Side-chain substitutions in a nanobody against a dehydrogenase domain

The target was a UDP-glucose/GDP-mannose dehydrogenase C-terminal domain-containing protein from Acidobacteriota: MLLLGVAYKKDINDVRESPALSIIDRLRAKGADVRYHDPFVEEVRFDDSHTEGGGEALRSVELTDAELKAADCVVIVTDHSGIDYHHVTALAPLIVDTRNALNGDLRRASRARIIRL

The starting binder was a 125-residue nanobody: QVQLVESGGGSVQAGGSLRLSCAASGTILDRYLVGWFRQAPGKEREGVAALLTIIDEPYYADSVKGRFTVSLDNAKNTVYLQMNSLKPEDTALYYCAAVKVLRGPSEPSGVPEYWGQGTQVTVSA

Co-folded model of the target and the binder:
Amino acid sequence: MLLLGVAYKKDINDVRESPALSIIDRLRAKGADVRYHDPFVEEVRFDDSHTEGGGEALRSVELTDAELKAADCVVIVTDHSGIDYHHVTALAPLIVDTRNALNGDLRRASRARIIRL
Amino acid sequence: QVQLVESGGGSVQAGGSLRLSCAASGTILDRYLVGWFRQAPGKEREGVAALLTIIDEPYYADSVKGRFTVSLDNAKNTVYLQMNSLKPEDTALYYCAAVKVLRGPSEPSGVPEYWGQGTQVTVSA
Repeated sequence: MLLLGVAYKKDINDVRESPALSIIDRLRAKGADVRYHDPFVEEVRFDDSHTEGGGEALRSVELTDAELKAADCVVIVTDHSGIDYHHVTALAPLIVDTRNALNGDLRRASRARIIRL
Repeated sequence: QVQLVESGGGSVQAGGSLRLSCAASGTILDRYLVGWFRQAPGKEREGVAALLTIIDEPYYADSVKGRFTVSLDNAKNTVYLQMNSLKPEDTALYYCAAVKVLRGPSEPSGVPEYWGQGTQVTVSA
């Protein structure tokens, strides 16, 4: 599973209040392989780790062809203007758009199955 | 084979409550995005609520936030939509749909998408 957008563009200190980070943390606790891409948030930390020595860190992955094709599902959590949605809709097998980020032209041209809320 | 069956629709006066059920057979709903959708006559189908079942994470359309609640009963393999403070504008045919979002390595290629037949909700003024 690949998440697009993890929250605030400017304030990485507010990352713990992000809905996307709570989702990632809980998915990882269930053993899911979850990754994220956010052009404004390169790294996030999870302070509630049970690991000695501090919290875990997760880094933004590049939106490569390989990453998009390998994702079972791409979930749009934050609508960022810097994300190339043409690239995403061309290669992702499934897109769940929780923010209405994809316009009608993208949806009609998409090879992906799109679920819009 | 996977089947989704909606139930719990009916007629109710404005301000009333209904609980819809989406019962699954042929799969376990614990690795799905389960969505509730509705379609009123002459209108496009719209998303109402969804649940990412593995972590019990809900999503709601703005028009229903604070009034509707989506949940999963793992023991019954059923997703519920609790609808409170119903309005005439909520009158529609309600569908559930399930999309498997965390597939195992032996599962078929392509993304499964399953739909129920729908259940009618009618809210009178």

The site combined nonpolar strand residues of the target (M1, C73, L94, V96, I115), its terminal L117 and a helix bearing I23, R26, L27 and K30. The nanobody's CDR2 loop lay against the helix, while CDR1 and CDR3 covered the strands. Binder E57, R103 and E113 formed salt bridges with target R26, D72 and R113, respectively. Numbering is sequential along each chain and follows no antibody scheme. All structures and binding outcomes here were predictions, untested by experiment.

Trial 1 introduced D56Q and E57D in CDR2, and predicted affinity fell. Binder D56 had only grazed target R26, whereas E57 had paired with that arginine and rested against target I23. One substitution removed a charge and the other shortened a side chain, but the variant could not be placed reliably, leaving the cause open.

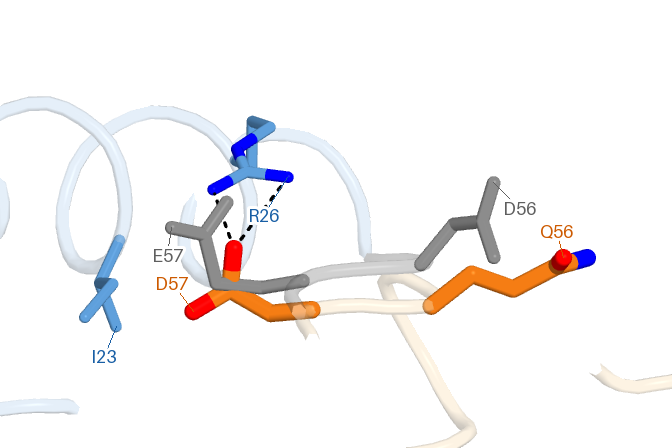
D56Q and E57D near target I23 and R26, with old side chains gray, new ones orange and target residues blue. The close-ups each come from a single predicted structure, whose polar contacts are dashed; only those that persist from model to model count as bonds in the text.

Trial 2 returned to the start with Y59W in CDR2 and P105S in CDR3, a pair predicted to boost binding. W59 kept the tyrosine's contacts with target T98 and L117 and added I23 and V75, while binder framework residue F37 gained contact with target I115. Position 105 had no steady partner before or after. The larger indole plausibly covered more nonpolar surface, although it was not tested alone. Both substitutions were kept.

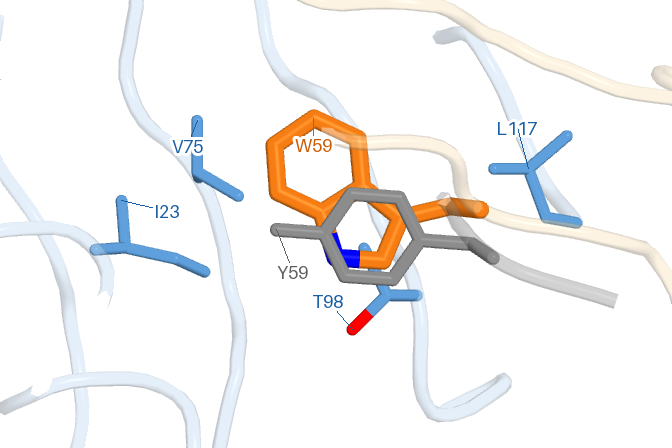
Y59W with target I23, V75, T98 and L117.

Trial 3 combined L33P in CDR1 with L52Q in CDR2. By the model, the result was far less likely to bind. Binder L33 had touched target V96 and I115, and L52 had touched M1 and L27. No dependable pose emerged; proline may have distorted the backbone, or glutamine may have suited the nonpolar patch poorly.

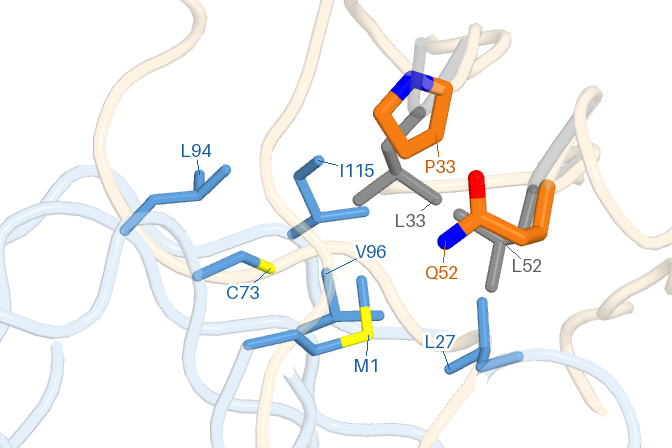
L33P and L52Q overlaid on the earlier pose, near target M1, L27, V96 and I115.

In trial 4, the single CDR2 substitution T53V raised predicted affinity and was carried forward. Neither residue touched the target steadily, but binder A50, V99 and V101 gained contacts with target L117, I115 and C73, respectively. Exchanging a hydroxyl for a methyl group presumably acted indirectly, perhaps through the loop's conformation.

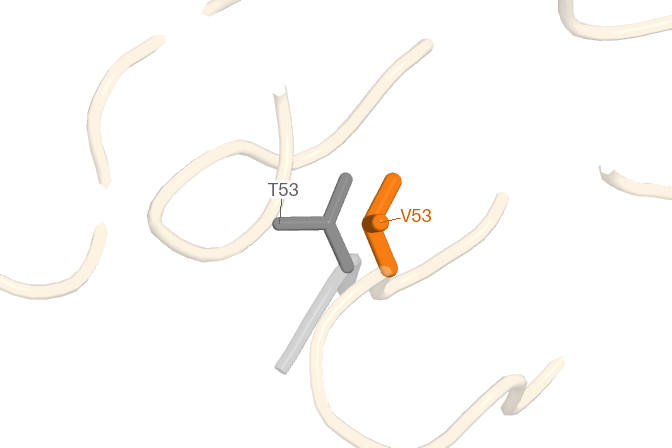
T53V, with no target residue close enough to draw.

Trial 5 paired L33W with K100Y in CDR3, and predicted affinity fell sharply. Binder L33 had sat against target V96 and I115, while K100 had merely brushed L94. The variant had no trustworthy pose, so crowding by either aromatic ring remained a conjecture.

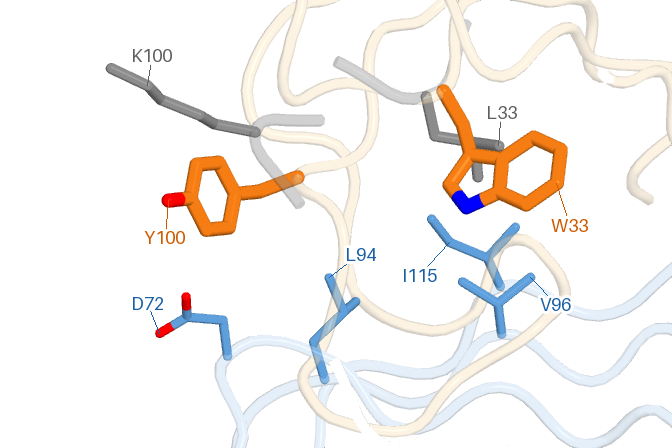
L33W and K100Y overlaid on the earlier pose, near target D72, L94, V96 and I115.

Trial 6 made D56Q in CDR2 with V101Y and L102F in CDR3, which together were predicted to diminish binding. Y101 retained the valine's contacts with target M1 and C73, but F102 lost the leucine's hold on M1, and Q56 no longer grazed target R26. A backbone hydrogen bond between binder G47 and target R116 also disappeared. The larger rings had found no new partners.

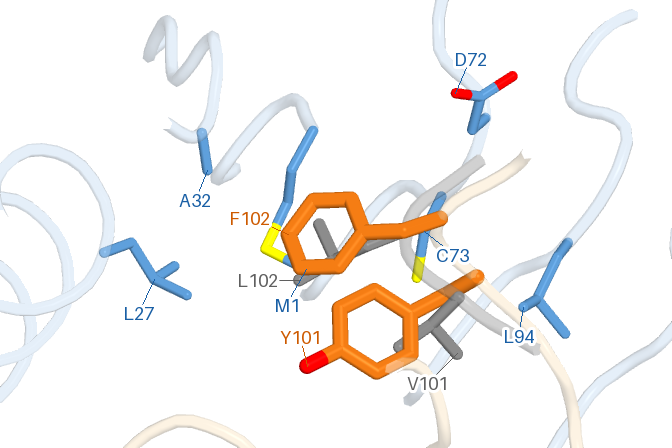
V101Y and L102F among target M1, A32, D72 and C73.

Trial 7 tested L52F in CDR2 and E113D in CDR3. Predicted affinity dropped. Binder residue 52 moved from target M1 to V75, while W59 lost target I23 and V75, suggesting that the two rings competed for space. The shorter binder D113 kept the salt bridge to target R113 but no longer packed against it.

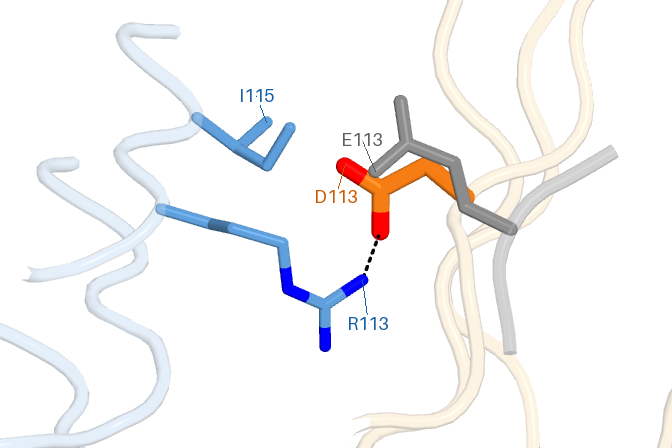
Binder E113D beside target R113 and I115.

With I54Y and I55S in CDR2, the design in trial 8 was much less likely to bind, by the model. Binder I54 had leaned on target K30, and I55 had fitted against I23, R26 and L27, with a backbone hydrogen bond to R26. Small, polar serine probably could not replace that packing on the helix, though there was no reliable pose and the tyrosine may have contributed.

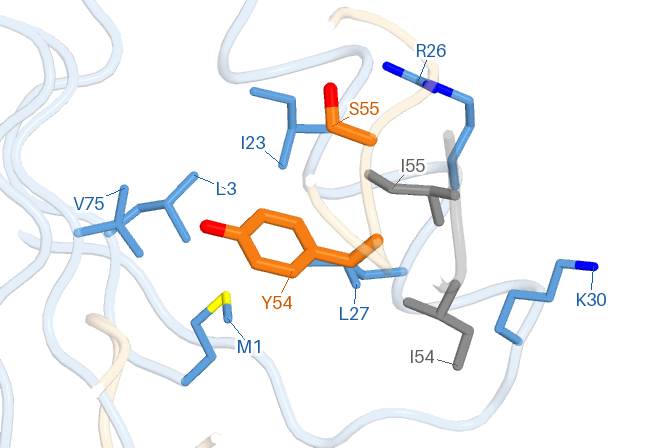
I54Y and I55S overlaid on the earlier pose, near target I23, R26, L27 and K30.

Trial 9 combined L52F with K100I, and predicted affinity fell steeply. Binder residue 52 still touched target M1, and residue 100 still skimmed L94. The contacts did not explain the loss.

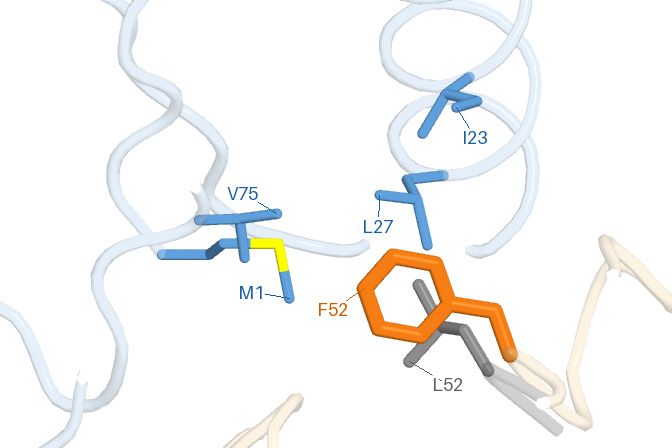
L52F with target M1, I23, L27 and V75.

In trial 10, L102V alone was predicted to diminish binding. The shorter CDR3 side chain touched target A32 in place of M1, and binder L33 and V99 both lost target I115. Leucine's extra reach may have helped seat the loop over the strands.

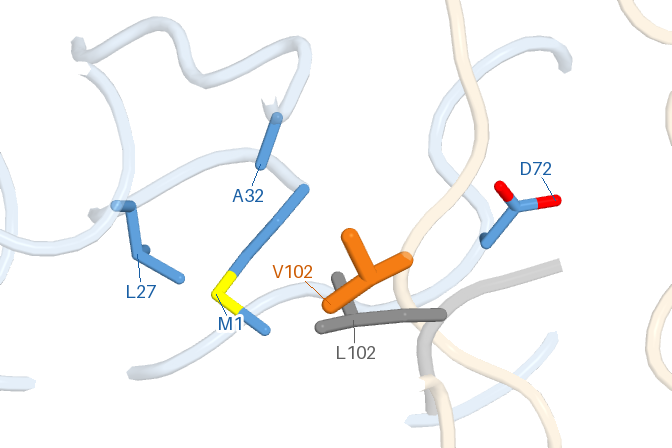
L102V with target M1, L27, A32 and D72.

Trial 11 made I55W and W59I in CDR2, lowering predicted affinity. The pose shifted: W55 left target I23 and R26 and lay against L27, K30 and A32, with its backbone hydrogen bond now to K30. I59 kept target V75 and L117 but lost I23 and T98. Moving the bulk along the loop apparently changed its fit on the helix, and a new salt bridge from binder D62 to target R99 did not compensate.

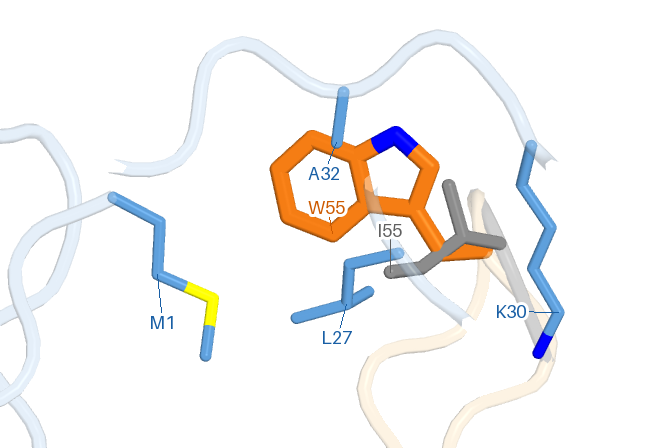
I55W near target M1, L27, K30 and A32, with the old binder overlaid on the new pose.

Trial 12 joined the reversions V53T and W59Y to R103P in CDR3. The model made this design far less likely to bind. Y59 gave up target I23 and V75, and position 53 remained without a steady contact. P103 still touched target D72 but, lacking a charge and a backbone NH, formed neither the arginine's salt bridge nor its backbone hydrogen bond. The effects could not be separated.

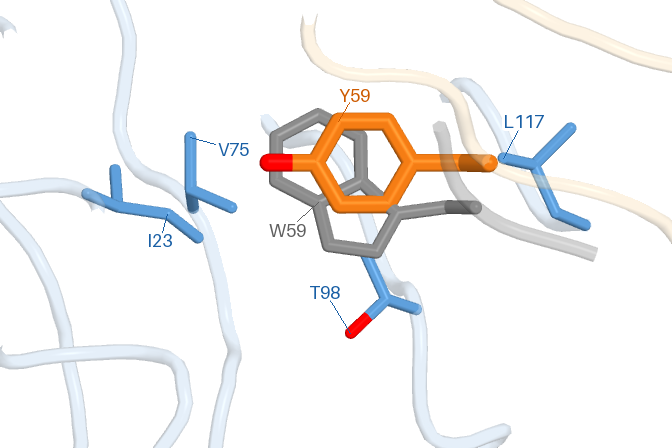
W59Y with target I23, V75, T98 and L117.

Trial 13 introduced A50L in CDR2 and V99I in CDR3, and predicted affinity rose. L50 reached target I115 as well as the alanine's partner L117, while I99 retained target L94 and I115. The added aliphatic bulk probably filled space around I115, outweighing the loss of binder L33's contact there, of W59's with L117 and of the G47 hydrogen bond. This became the best design so far.

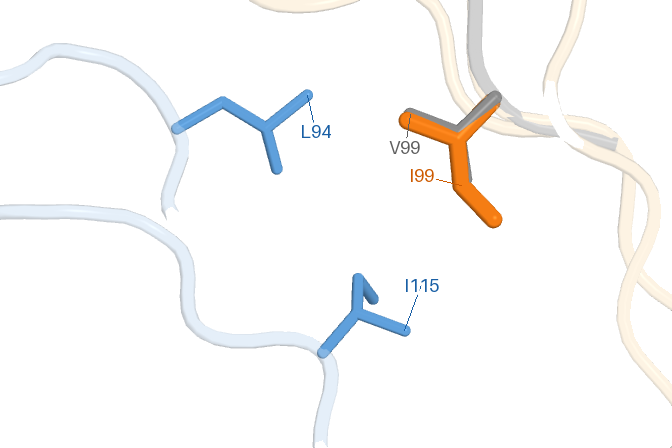
V99I beside target L94 and I115.

In trial 14, the CDR3 substitutions K100R, S106G and P112I were predicted to boost binding, and all were kept. R100 only brushed target L94, as lysine had, and positions 106 and 112 had no steady contacts before or after. Nearby, binder L102 gained target A32, and V111 exchanged target L94 for R113. A change in loop shape was plausible, but the substituted residues' own contacts gave no explanation.

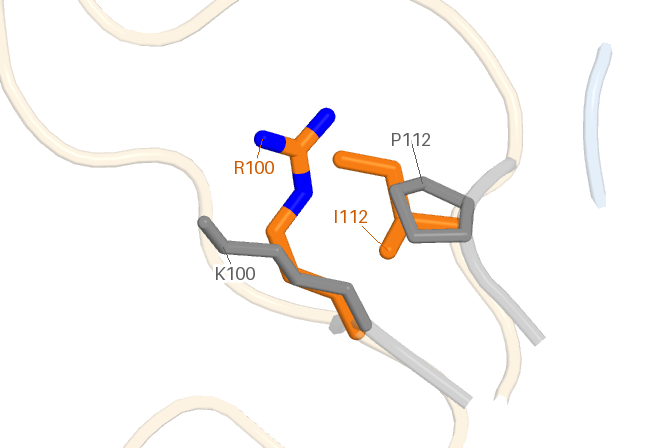
K100R and P112I, with no target residue close enough to draw.

Trial 15 altered all three CDRs with L33I, L50K and V101F. Predicted affinity fell greatly, and the pose shifted. Binder residue 33 moved from target V96 to I115 and L117, and residue 101 kept C73 but traded M1 for V96. K50 retained target L117 and hydrogen-bonded to the R116 backbone but lost I115, while binder I54 and I55 lost packing against K30 and R26 on the helix. A charge in the nonpolar patch was one possible cause.

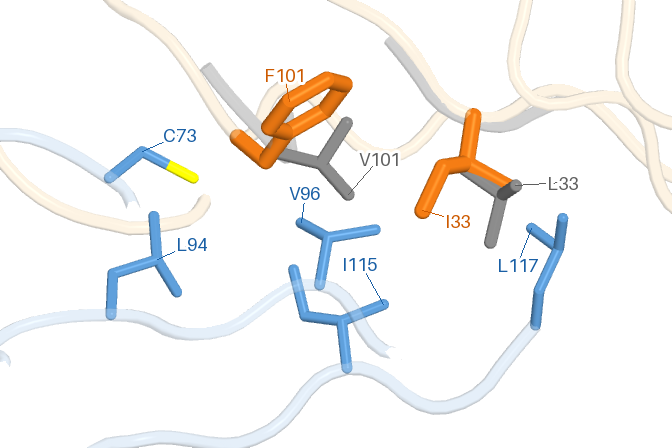
L33I and V101F near target C73, V96, I115 and L117, with the old binder overlaid on the new pose.

Trial 16 tested E57D alone, leaving predicted affinity about unchanged. Aspartate preserved the salt bridge to target R26 and the contact with I23, and also packed against R26. Either acid seemed adequate, which cast suspicion on D56Q in trial 1, although the surrounding sequence had since changed. E57 stayed.

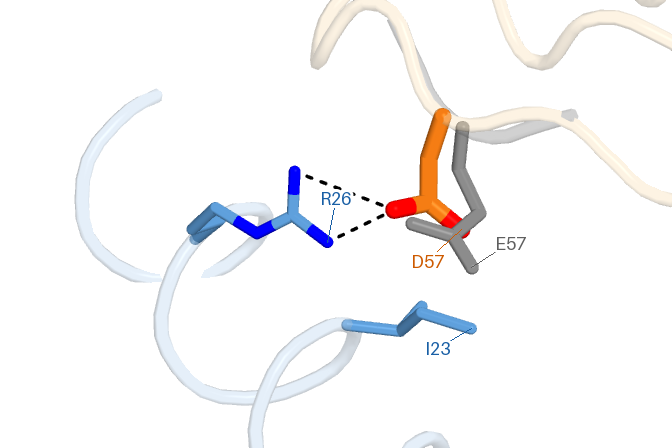
E57D beside target I23 and R26.

With I99F and R103F in CDR3, the design in trial 17 was about as likely to bind, by the model, as the best so far. F99 kept target L94 and I115. F103 lost the salt bridge to target D72 but still lay against it and gained a backbone hydrogen bond, while binder R45 approached the like-charged target R113. Gains and losses may have cancelled, and neither substitution was kept.

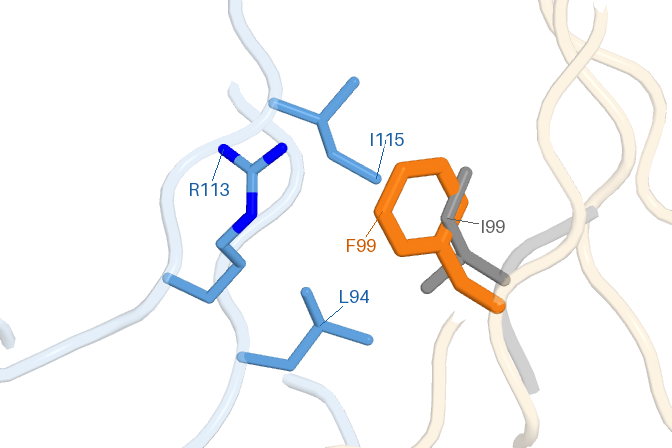
I99F with target L94, R113 and I115.

Trial 18 made L50T and R100N, and predicted affinity fell. The smaller, more polar T50 held target L117 but lost I115. N100 still skimmed target L94, while binder L102 lost target A32. New salt bridges from binder framework residue E44 to target R107 and R116, and the restored G47 hydrogen bond, apparently could not offset the lost packing or charge.

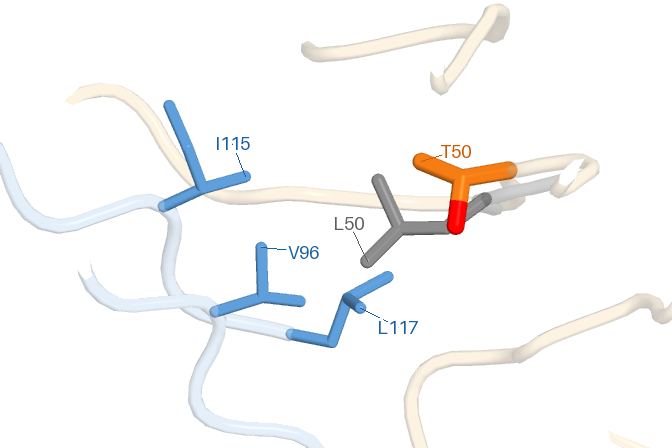
L50T with target V96, I115 and L117.

The overall best design came from trial 14 and was, by the model, far more likely to bind than the start. It carried A50L, T53V, Y59W, V99I, K100R, P105S, S106G and P112I: QVQLVESGGGSVQAGGSLRLSCAASGTILDRYLVGWFRQAPGKEREGVALLLVIIDEPWYADSVKGRFTVSLDNAKNTVYLQMNSLKPEDTALYYCAAIRVLRGSGEPSGVIEYWGQGTQVTVSA

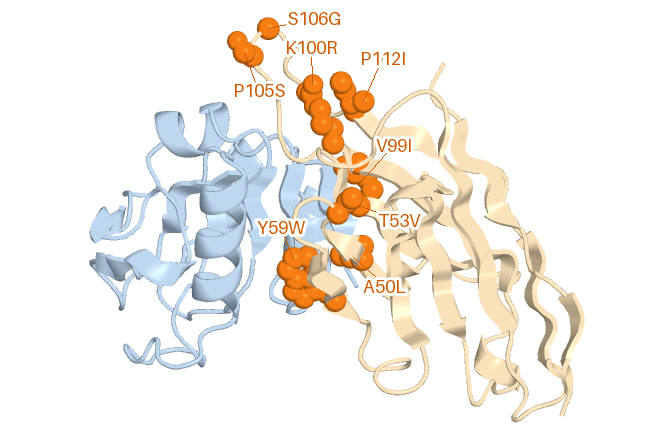
The final complex, with the target pale blue, the binder pale orange and side chains that differ from the start as orange spheres.

The predictions favored a binder that covered the target's strands and helix with well-fitted nonpolar side chains. Binder L33, L50 and I99 served the patch formed by target L94, V96, I115 and L117, while L52, V101 and L102 gathered around target M1. On the helix, the favored set was I54, I55 and the broad ring of W59, with either acid at 57 facing target R26. Binder E113 and R103 complemented target R113 and D72, although the latter salt bridge was dispensable in one combination. With little or no direct contact, valine was favored at 53, and every improved design kept a positive charge at 100.

Designs fared worse in the predictions when they had polar or charged residues at binder positions 50, 52 or 55, aromatic rings at 33, 52, 54, 55, 101 or 102, proline at 33 or 103, glutamine at 56, or a shorter side chain at 102. Only the last was tested alone, so the others remained cautions drawn from combined substitutions.